# A nanobody on the helical face of a stress-response A/B barrel protein

The surface covered by this nanobody (VHH) is largely helical, with charged and polar side chains interspersed among small nonpolar patches. It belongs to a stress-response A/B barrel domain-containing protein from Bacillales, of which the sequence shown may be a single domain. All structures and outcomes here are predicted, and none rests on a binding measurement.

Target sequence: MIQRTVLVKFAETTTEEQLQEVVTRFKALESHLKGIVDLQAGLNFAEKSKEYQVVLMVRFENRAALDAYVENAEHQAVAAYIRENGRVDSIGVDIEI

Starting nanobody: EVQVVESGGGLVQPGGSLRLSCAASGFTLSDGRWALGWYRQAPGNQHERVAIIYSDGSAFYPDSVKGRFTISRDNAKNTGYLQMNSLKSEDTAVYYCAATSFTPKPETYWGQGTQVTVSS

Co-folded model of the target and the binder:
């Protein structure tokens, strides 16, 4: 299995509603994309890292499921929404588990 | 209270068309705080999302209906729609409208469902 974790930092001008839409869009992927074992998305409240306001944690059955996720149009549209709405930085990590 | 109510289901021949409606009350579809989706469930199956539209107007469909189904909104009527063209027998299902809020814990409000039957 593969675990992907992504932290996204947004500009101060990005609204709470826009952050919540990002979280909602990530959660919507779980119910209809194949090969997702579980998915969690939310707003970060940890004091030392609060500048990265959105966190995604997703587990895939295998590499093929990860590759299908990367190519999925709705997932790519979440990435586009993030870029269009104040993305400053992101940190992504993948581990085998 | 937040509600969505489906209408427009019925019996149709293969190759026919139907337009489903989703009347919203208790919230405004066009205020940018909601995603609207259409789901279907045939007997003995899990429900399947067949369309979703987001606040920016972007819409997504599974391959099973892509090119045949179109989701839209009418802001003046506070109503969403699913235009279903080139209907097939495998499209026979109960269709549900669902509204999802953009909140820290997104909530989904489901309608009662409307039956669509595609048969000769």
């Amino acid at each position: 299995m593969i675990q992907r974790t992504v932290l996204v930092k947004f500009a101060e001008t990005t609204t709470e509603e826009q952050l919540q839409e990002v979280v909602t869009r990530f959660k919507a992927l779980e119910s209809h994309l194949k090969g997702i074992v579980d998915l969690q998305a939310g707003l970060n409240f940890a004091e030392k890292s609060k500048e990265y306001q959105v966190v995604l944690m997703v587990r895939f059955e295998n590499r093929a499921a990860l590759d299908a996720y990367v190519e999925n149009a709705e997932h790519q549209a979440v990435a586009a929404y993030i870029r269009e709405n104040g993305r400053v930085d992101s940190i992504g990590v993948d581990i085998e588990i | 209270e937040v509600q969505v109510v489906e209408s427009g289901g019925g019996l149709v021949q293969p190759g026919g068309s139907l337009r489903l409606s989703c009347a919203a009350s208790g919230f405004t579809l066009s205020d940018g705080r909601w995603a609207l989706g259409w789901y279907r469930q045939a007997p003995g199956n899990q429900h399947e999302r067949v369309a979703i539209i987001y606040s920016d107007g972007s819409a997504f469909y599974p391959d099973s209906v892509k090119g045949r189904f179109t989701i839209s909104r009418d802001n003046a009527k506070n109503t969403g729609y699913l235009q279903m063209n080139s209907l097939k027998s495998e499209d026979t299902a109960v269709y549900y409208c669902a509204a999802t809020s953009f909140t820290p814990k997104p909530e989904t409000y489901w309608g009662q469902g409307t039956q669509v039957t595609v048969s000769s």

Numbering runs sequentially along each chain and follows no antibody scheme. In the starting model, the binder's second complementarity-determining loop, CDR2, supplies much of the interface. Its Tyr54 lies against target Arg25 and hydrogen-bonds to target Glu74, Ser55 hydrogen-bonds to target Glu21, Asp56 forms a salt bridge with target Arg25, and Phe60 covers target Ala73, Glu74 and Ala77. Framework Arg49 engages target His32 and Glu74. In CDR3, Phe102 rests on target Glu21 and Thr24, and Pro106 on target Lys27.

Every change is in the binder. Each mutant is built from, and compared with, the best design so far, called the parent.

## The CDR1 and CDR3 margins

Arg33→Phe + Ser101→Asp comes out far behind the parent in the prediction. Neither Arg33 in CDR1 nor Ser101 in CDR3 has a steady contact with the target beforehand, yet the mutant cannot be placed with confidence. The pair makes the binder more negative near an acidic stretch of the target, which may matter, but the contacts do not explain the result and neither change can be singled out.

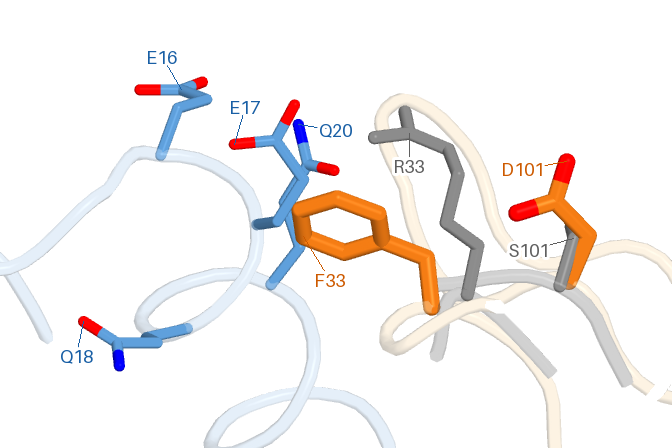
Arg33→Phe + Ser101→Asp is laid onto the parent's pose near target Glu16, Glu17, Gln18 and Gln20, with old side chains gray, new ones orange and target residues blue. In every panel, a dashed line is a polar contact in that particular model; the description keeps to bonds found in a majority of the models.

Pro104→Tyr, in CDR3, is far inferior by the score. The proline only grazes target Gln20 and Lys27, and the tyrosine mutant has no reliable pose. Because proline restricts the backbone, its contribution may lie in shaping the loop.

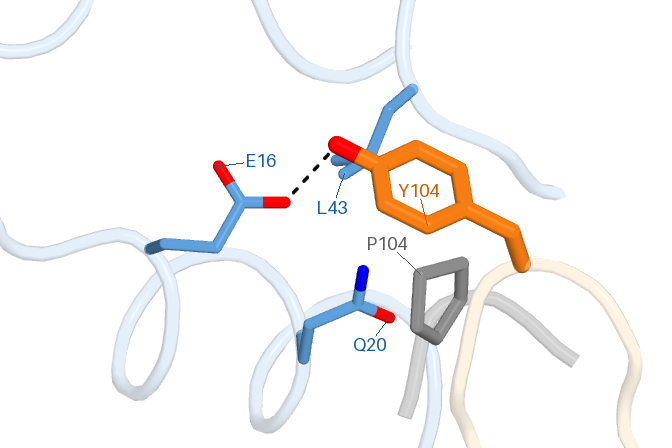
Pro104→Tyr is shown with target Glu16, Gln20 and Leu43.

## CDR2 against target Arg25 and Glu74

With Phe60→His, the design falls far behind in the prediction. The parent's phenyl ring lies across target Ala73, Glu74 and Ala77, whereas no dependable arrangement emerges with histidine. A smaller, more polar ring is probably a poor partner for the alanine methyl groups and the aliphatic part of the glutamate.

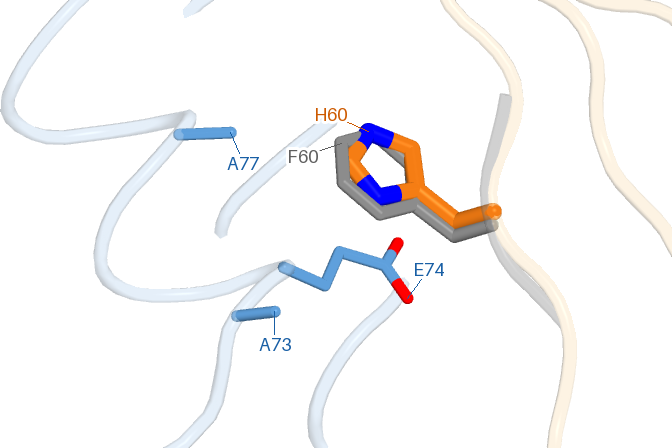
Phe60→His is laid onto the parent's pose beside target Ala73, Glu74 and Ala77.

Tyr54→Ala + Asp56→Glu is also far inferior by the score. Both original residues engage target Arg25, one by packing and one by charge, and the tyrosine also bonds to target Glu74. The mutant's position is unresolved. Alanine removes the ring, while glutamate keeps the charge but carries it farther out, so either or both could undo the fit around the arginine.

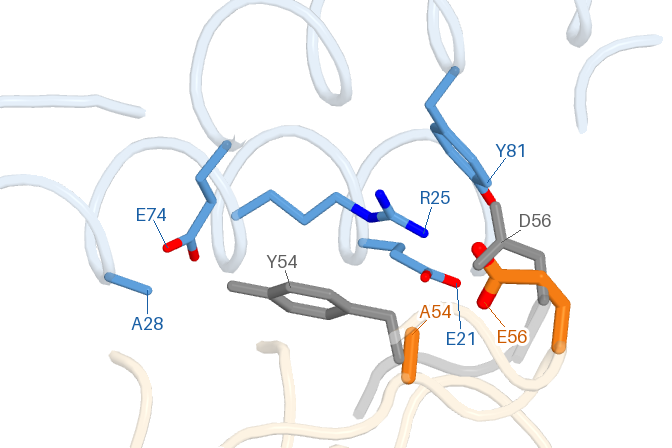
Tyr54→Ala + Asp56→Glu is laid onto the parent's pose with target Glu21, Arg25, Ala28, Glu74 and Tyr81.

The prediction puts Phe60→Tyr far behind the parent. Only a hydroxyl is added to the ring covering target Ala73, Glu74 and Ala77, yet no convincing complex remains. The hydroxyl may lack room or a hydrogen-bond partner. Together with the histidine result, this suggests that the patch prefers a wholly nonpolar ring.

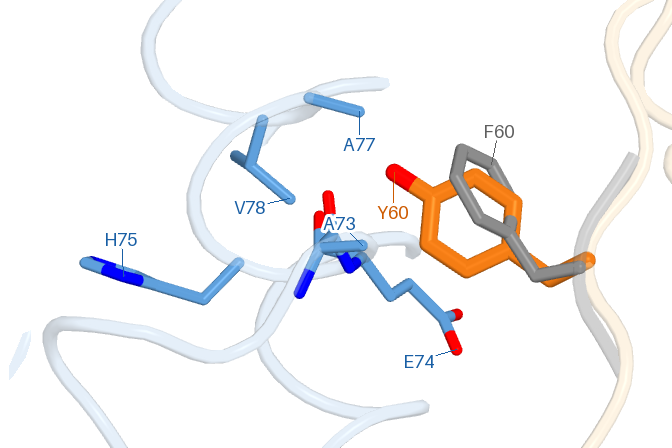
Phe60→Tyr is laid onto the parent's pose among target Ala73, Glu74, His75, Ala77 and Val78.

## CDR3 and CDR1 around target Thr24

Phe102→Thr comes out ahead in the prediction and replaces the starting design as the parent. Where phenylalanine lies on target Glu21 and Thr24, threonine meets target Gln20, Val23 and Thr24. New packing also appears between binder Tyr39 and target Ser31, binder Thr100 and target Lys27, and binder Pro106 and target Val23, although binder Tyr54 loses its hydrogen bond to target Glu74. The smaller, branched side chain seems to let the nanobody settle more broadly along the helix.

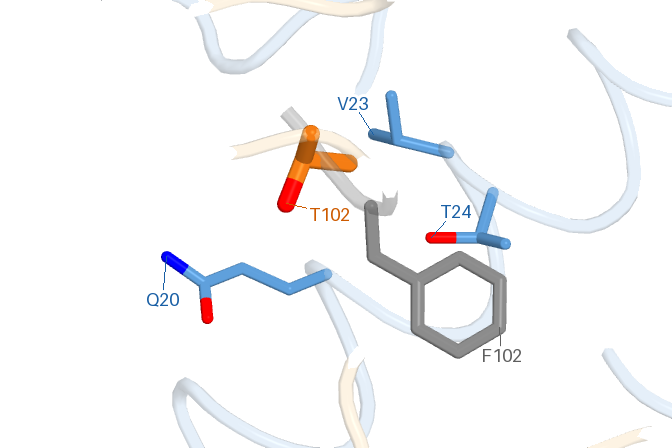
Phe102→Thr is shown with target Gln20, Val23 and Thr24, the old binder laid onto the new pose.

Against this new parent, Asp31→Ala + Arg33→Phe in CDR1 is inferior by the score. Binder position 31 has no lasting contact in either form. Arg33 packs against target Gln20 and makes a backbone hydrogen bond to target Thr24; Phe33 reaches target Glu17 and Gln20 but lacks that bond. Binder Phe60 also loses target Ala77. These losses may explain the decline, though they cannot be assigned to either change.

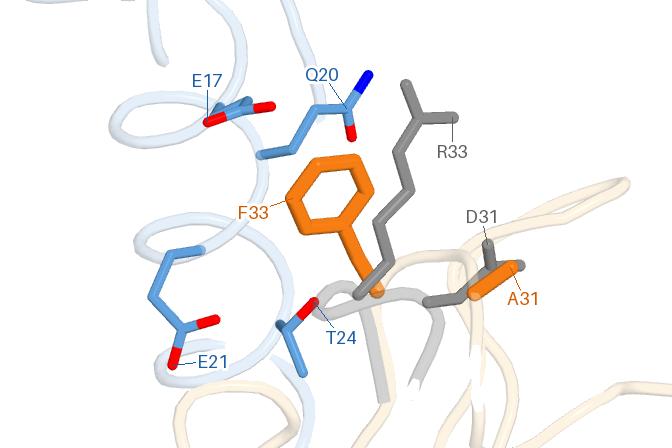
Asp31→Ala + Arg33→Phe is shown with target Glu17, Gln20, Glu21 and Thr24.

Ala35→Ser, also in CDR1, comes out behind in the prediction. Both side chains merely brush target Thr24, and the differences arise elsewhere. Binder Tyr54 regains its bond to target Glu74, and binder Thr102 trades target Val23 for Glu21. Meanwhile binder Ser55 loses its bond to target Glu21, and binder Thr100 leaves target Lys27. The added hydroxyl appears to nudge the nanobody partway back toward its starting position.

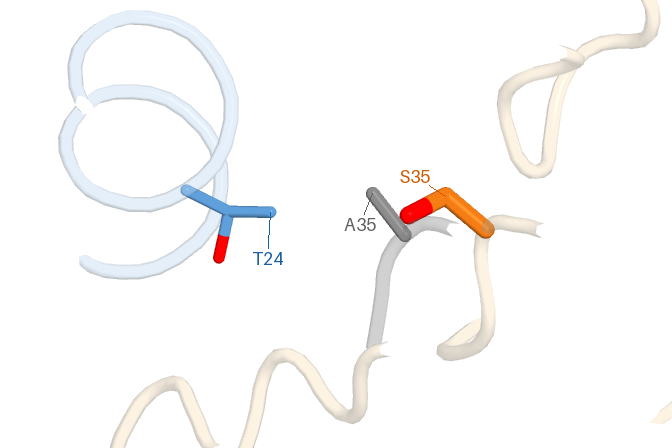
Ala35→Ser is shown beside target Thr24.

By the score, Gly32→Lys is far inferior. This CDR1 glycine makes no persistent contact, and the lysine mutant finds no trustworthy placement, so the contacts offer no explanation. The loop may need a backbone conformation that glycine adopts more easily.

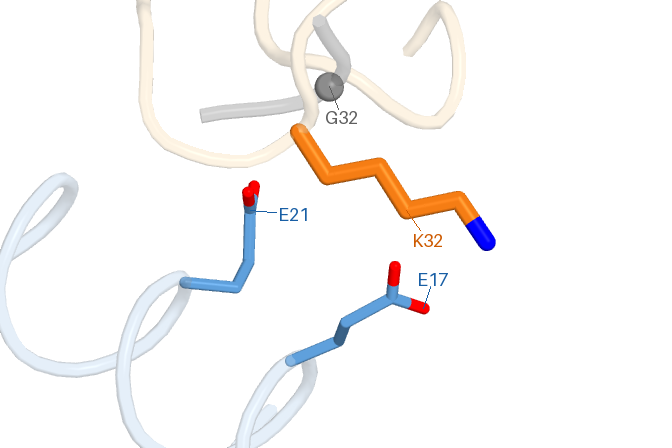
Gly32→Lys is shown with target Glu17 and Glu21.

Ser101→Asp, now made alone, lands far behind in the prediction. The CDR3 serine lightly touches target Thr24, while aspartate leaves the complex poorly defined. A carboxylate may be costly to accommodate so near the interface. This change could also account for the first mutant's result, although that had a different parent.

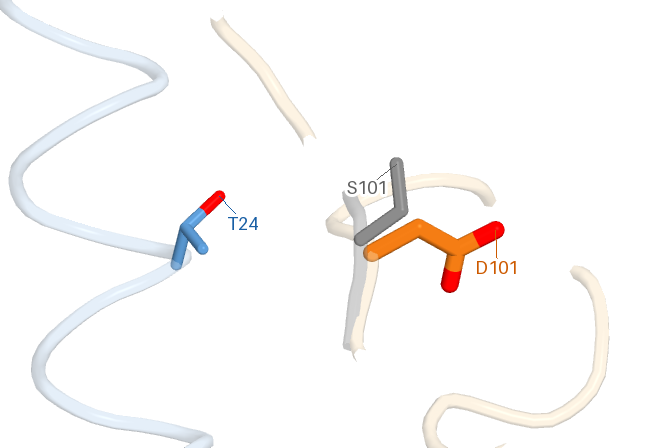
Ser101→Asp is shown beside target Thr24.

## The CDR3 prolines and the CDR2 face

Ile52→Lys + Pro106→Tyr proves far inferior by the score. In the parent, Ile52 of CDR2 just reaches target Ala28 and Glu74, and Pro106 of CDR3 sits against target Val23 and Lys27. The mutant yields no reliable pose. A partly buried charge, a bulky ring or an altered loop shape could each be responsible, and the paired changes do not distinguish them.

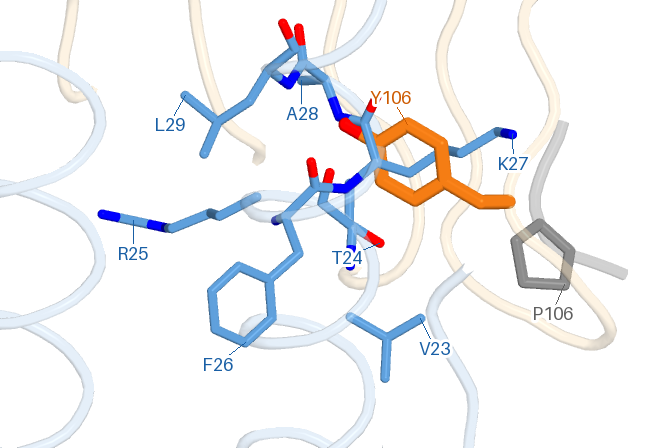
Pro106→Tyr is laid onto the parent's pose along target Val23 through Leu29.

Pro104→Arg comes out behind in the prediction. Neither residue holds a steady contact with the target here, so direct interactions do not account for the difference. As with the earlier tyrosine, losing proline's constraint on CDR3 is a plausible cause.

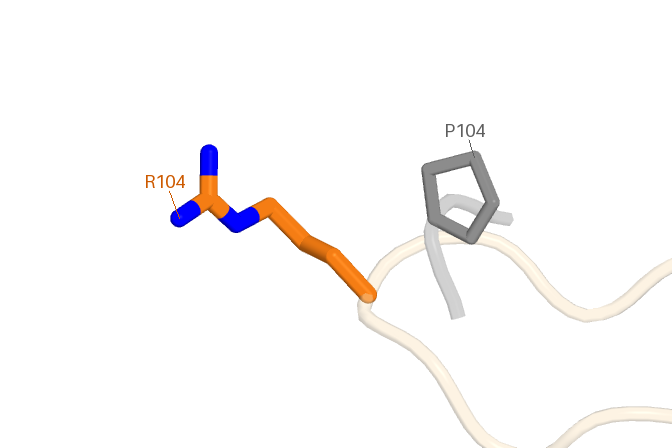
Pro104→Arg is shown with the old binder laid onto the new pose and no target residue close enough to draw.

Tyr54→Asp leaves the design far behind in the prediction. The CDR2 tyrosine packs against target Arg25, and the aspartate mutant cannot be positioned with any certainty. Although an acid might pair with arginine, binder Asp56 already does so, and target Glu21 and Glu74 lie nearby. Repulsion may therefore add to the loss of the ring, a loss shared with the earlier alanine-containing mutant.

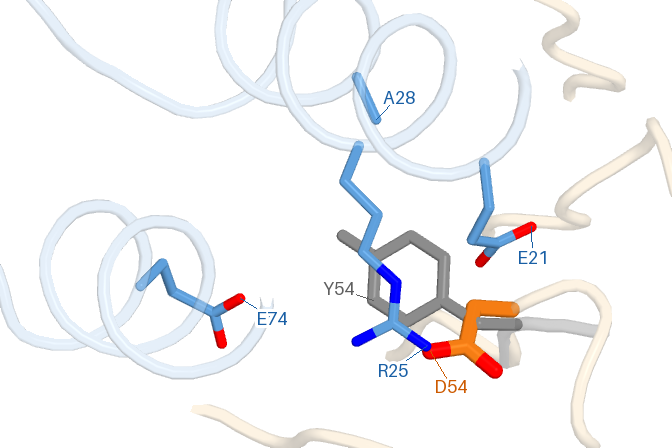
Tyr54→Asp is laid onto the parent's pose with target Glu21, Arg25, Ala28 and Glu74.

## The helical stretch from target Glu17 to Ala28

Arg33→His is about level with the parent by the score and is not carried forward. Histidine keeps this CDR1 position's packing against target Gln20 and its backbone bond to target Thr24. It adds packing against target Glu17 and Glu21, with hydrogen bonds to the Glu17 backbone and to Glu21. The extra contacts bring no clear advantage, perhaps because the new polar bonds only repay the cost of displacing water.

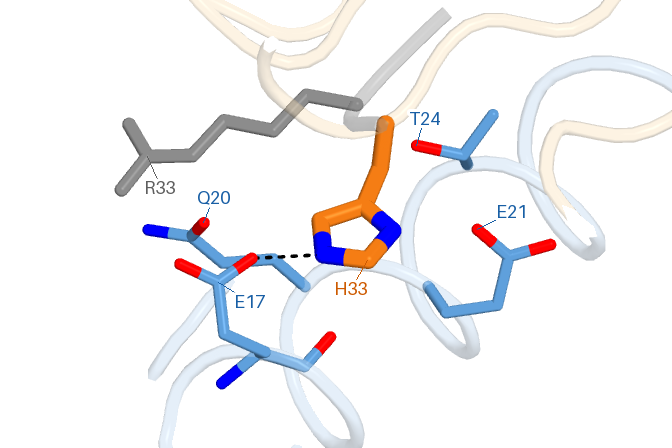
Arg33→His is shown with target Glu17, Gln20, Glu21 and Thr24.

Thr100→Leu, in CDR3, is inferior by the score. Packing at this position moves from target Lys27 to Ala28. Hydrogen bonds appear from binder Tyr39 to target Ser31, binder Arg49 to the target Ala28 backbone, and binder Tyr54 to target Glu74. However, binder Pro106 loses target Val23 and binder Trp110 loses target Ser31. The larger side chain may shift the nanobody, giving up packing that the new bonds do not replace.

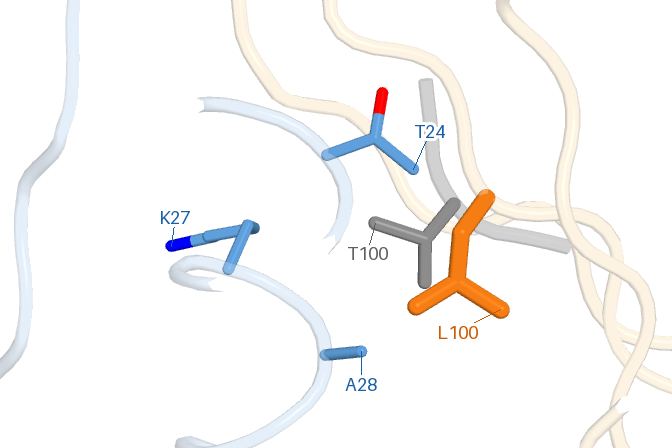
Thr100→Leu is shown with target Thr24, Lys27 and Ala28.

Arg33→Phe + Trp34→Thr, both in CDR1, comes out far ahead in the prediction and is kept. Phe33 extends the arginine's packing from target Gln20 to Glu17 and Glu21 as well, and retains the backbone bond to target Thr24. Trp34 has no stable contact, whereas Thr34 skims target Glu21 and Thr24. Binder Thr100 gains packing against target Thr24, while binder Pro106 loses target Lys27. Removing the bulky tryptophan may let the phenyl ring lie along the aliphatic parts of these polar side chains. Phe33 also occurs in two inferior mutants and Thr34 is never tested alone, so the credit belongs to the pair.

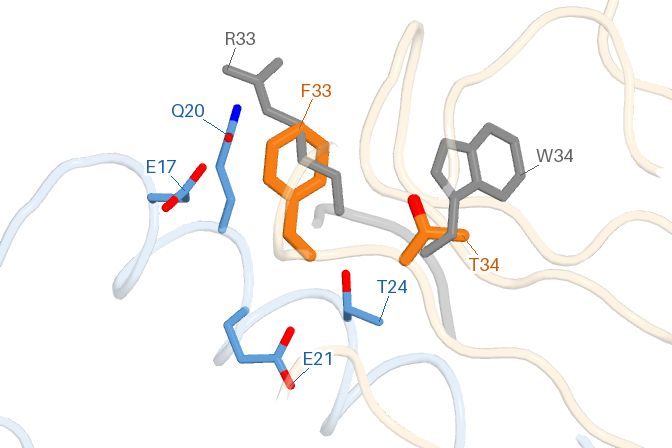
Arg33→Phe + Trp34→Thr is shown with target Glu17, Gln20, Glu21 and Thr24.

## The interface as a whole

The best design overall carries Arg33→Phe + Trp34→Thr + Phe102→Thr. It is far superior to the starting nanobody by the score, and its interface is predicted with moderate confidence.

Final nanobody: EVQVVESGGGLVQPGGSLRLSCAASGFTLSDGFTALGWYRQAPGNQHERVAIIYSDGSAFYPDSVKGRFTISRDNAKNTGYLQMNSLKSEDTAVYYCAATSTTPKPETYWGQGTQVTVSS

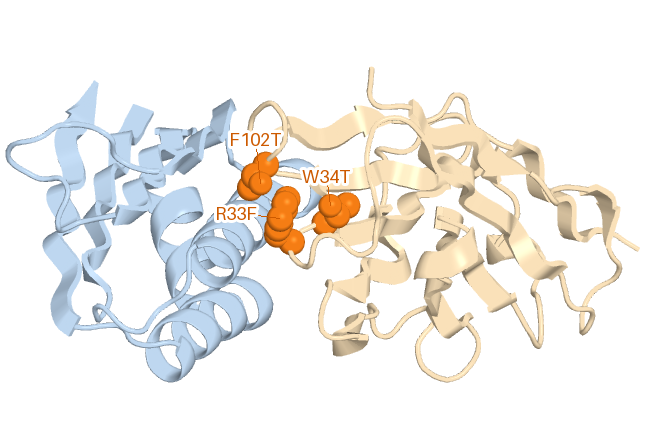
The whole final complex is shown with the target pale blue, the binder pale orange and side chains that differ from the start as orange spheres.

The predictions favor a binder that packs along the target from Glu17 to Ala28. Binder Phe33, accompanied by Thr34, covers target Glu17, Gln20 and Glu21 while its backbone bonds to target Thr24. Compact side chains suit CDR3, where threonine is preferred to leucine at position 100 and to phenylalanine at 102, and Pro106 rests on target Val23.

In CDR2, the favored arrangement is an aromatic Tyr54 and an acidic Asp56 against target Arg25, Ser55 bonded to target Glu21, and a nonpolar Phe60 over target Glu74 and Ala77. The framework completes the modelled interface, though no mutant tests it: Arg49 engages target His32 and Glu74, and Tyr39, His47 and Trp110 gather around target Ser31.

The predictions disfavor polar rings at binder position 60, aspartate at 54 or 101, and the tested replacements of Gly32, Ala35 and Pro104, which matter despite making little or no contact. Extra hydrogen bonds alone do not put a design ahead; on this surface, the predictions appear to favor side chains sized to fit closely against the helices.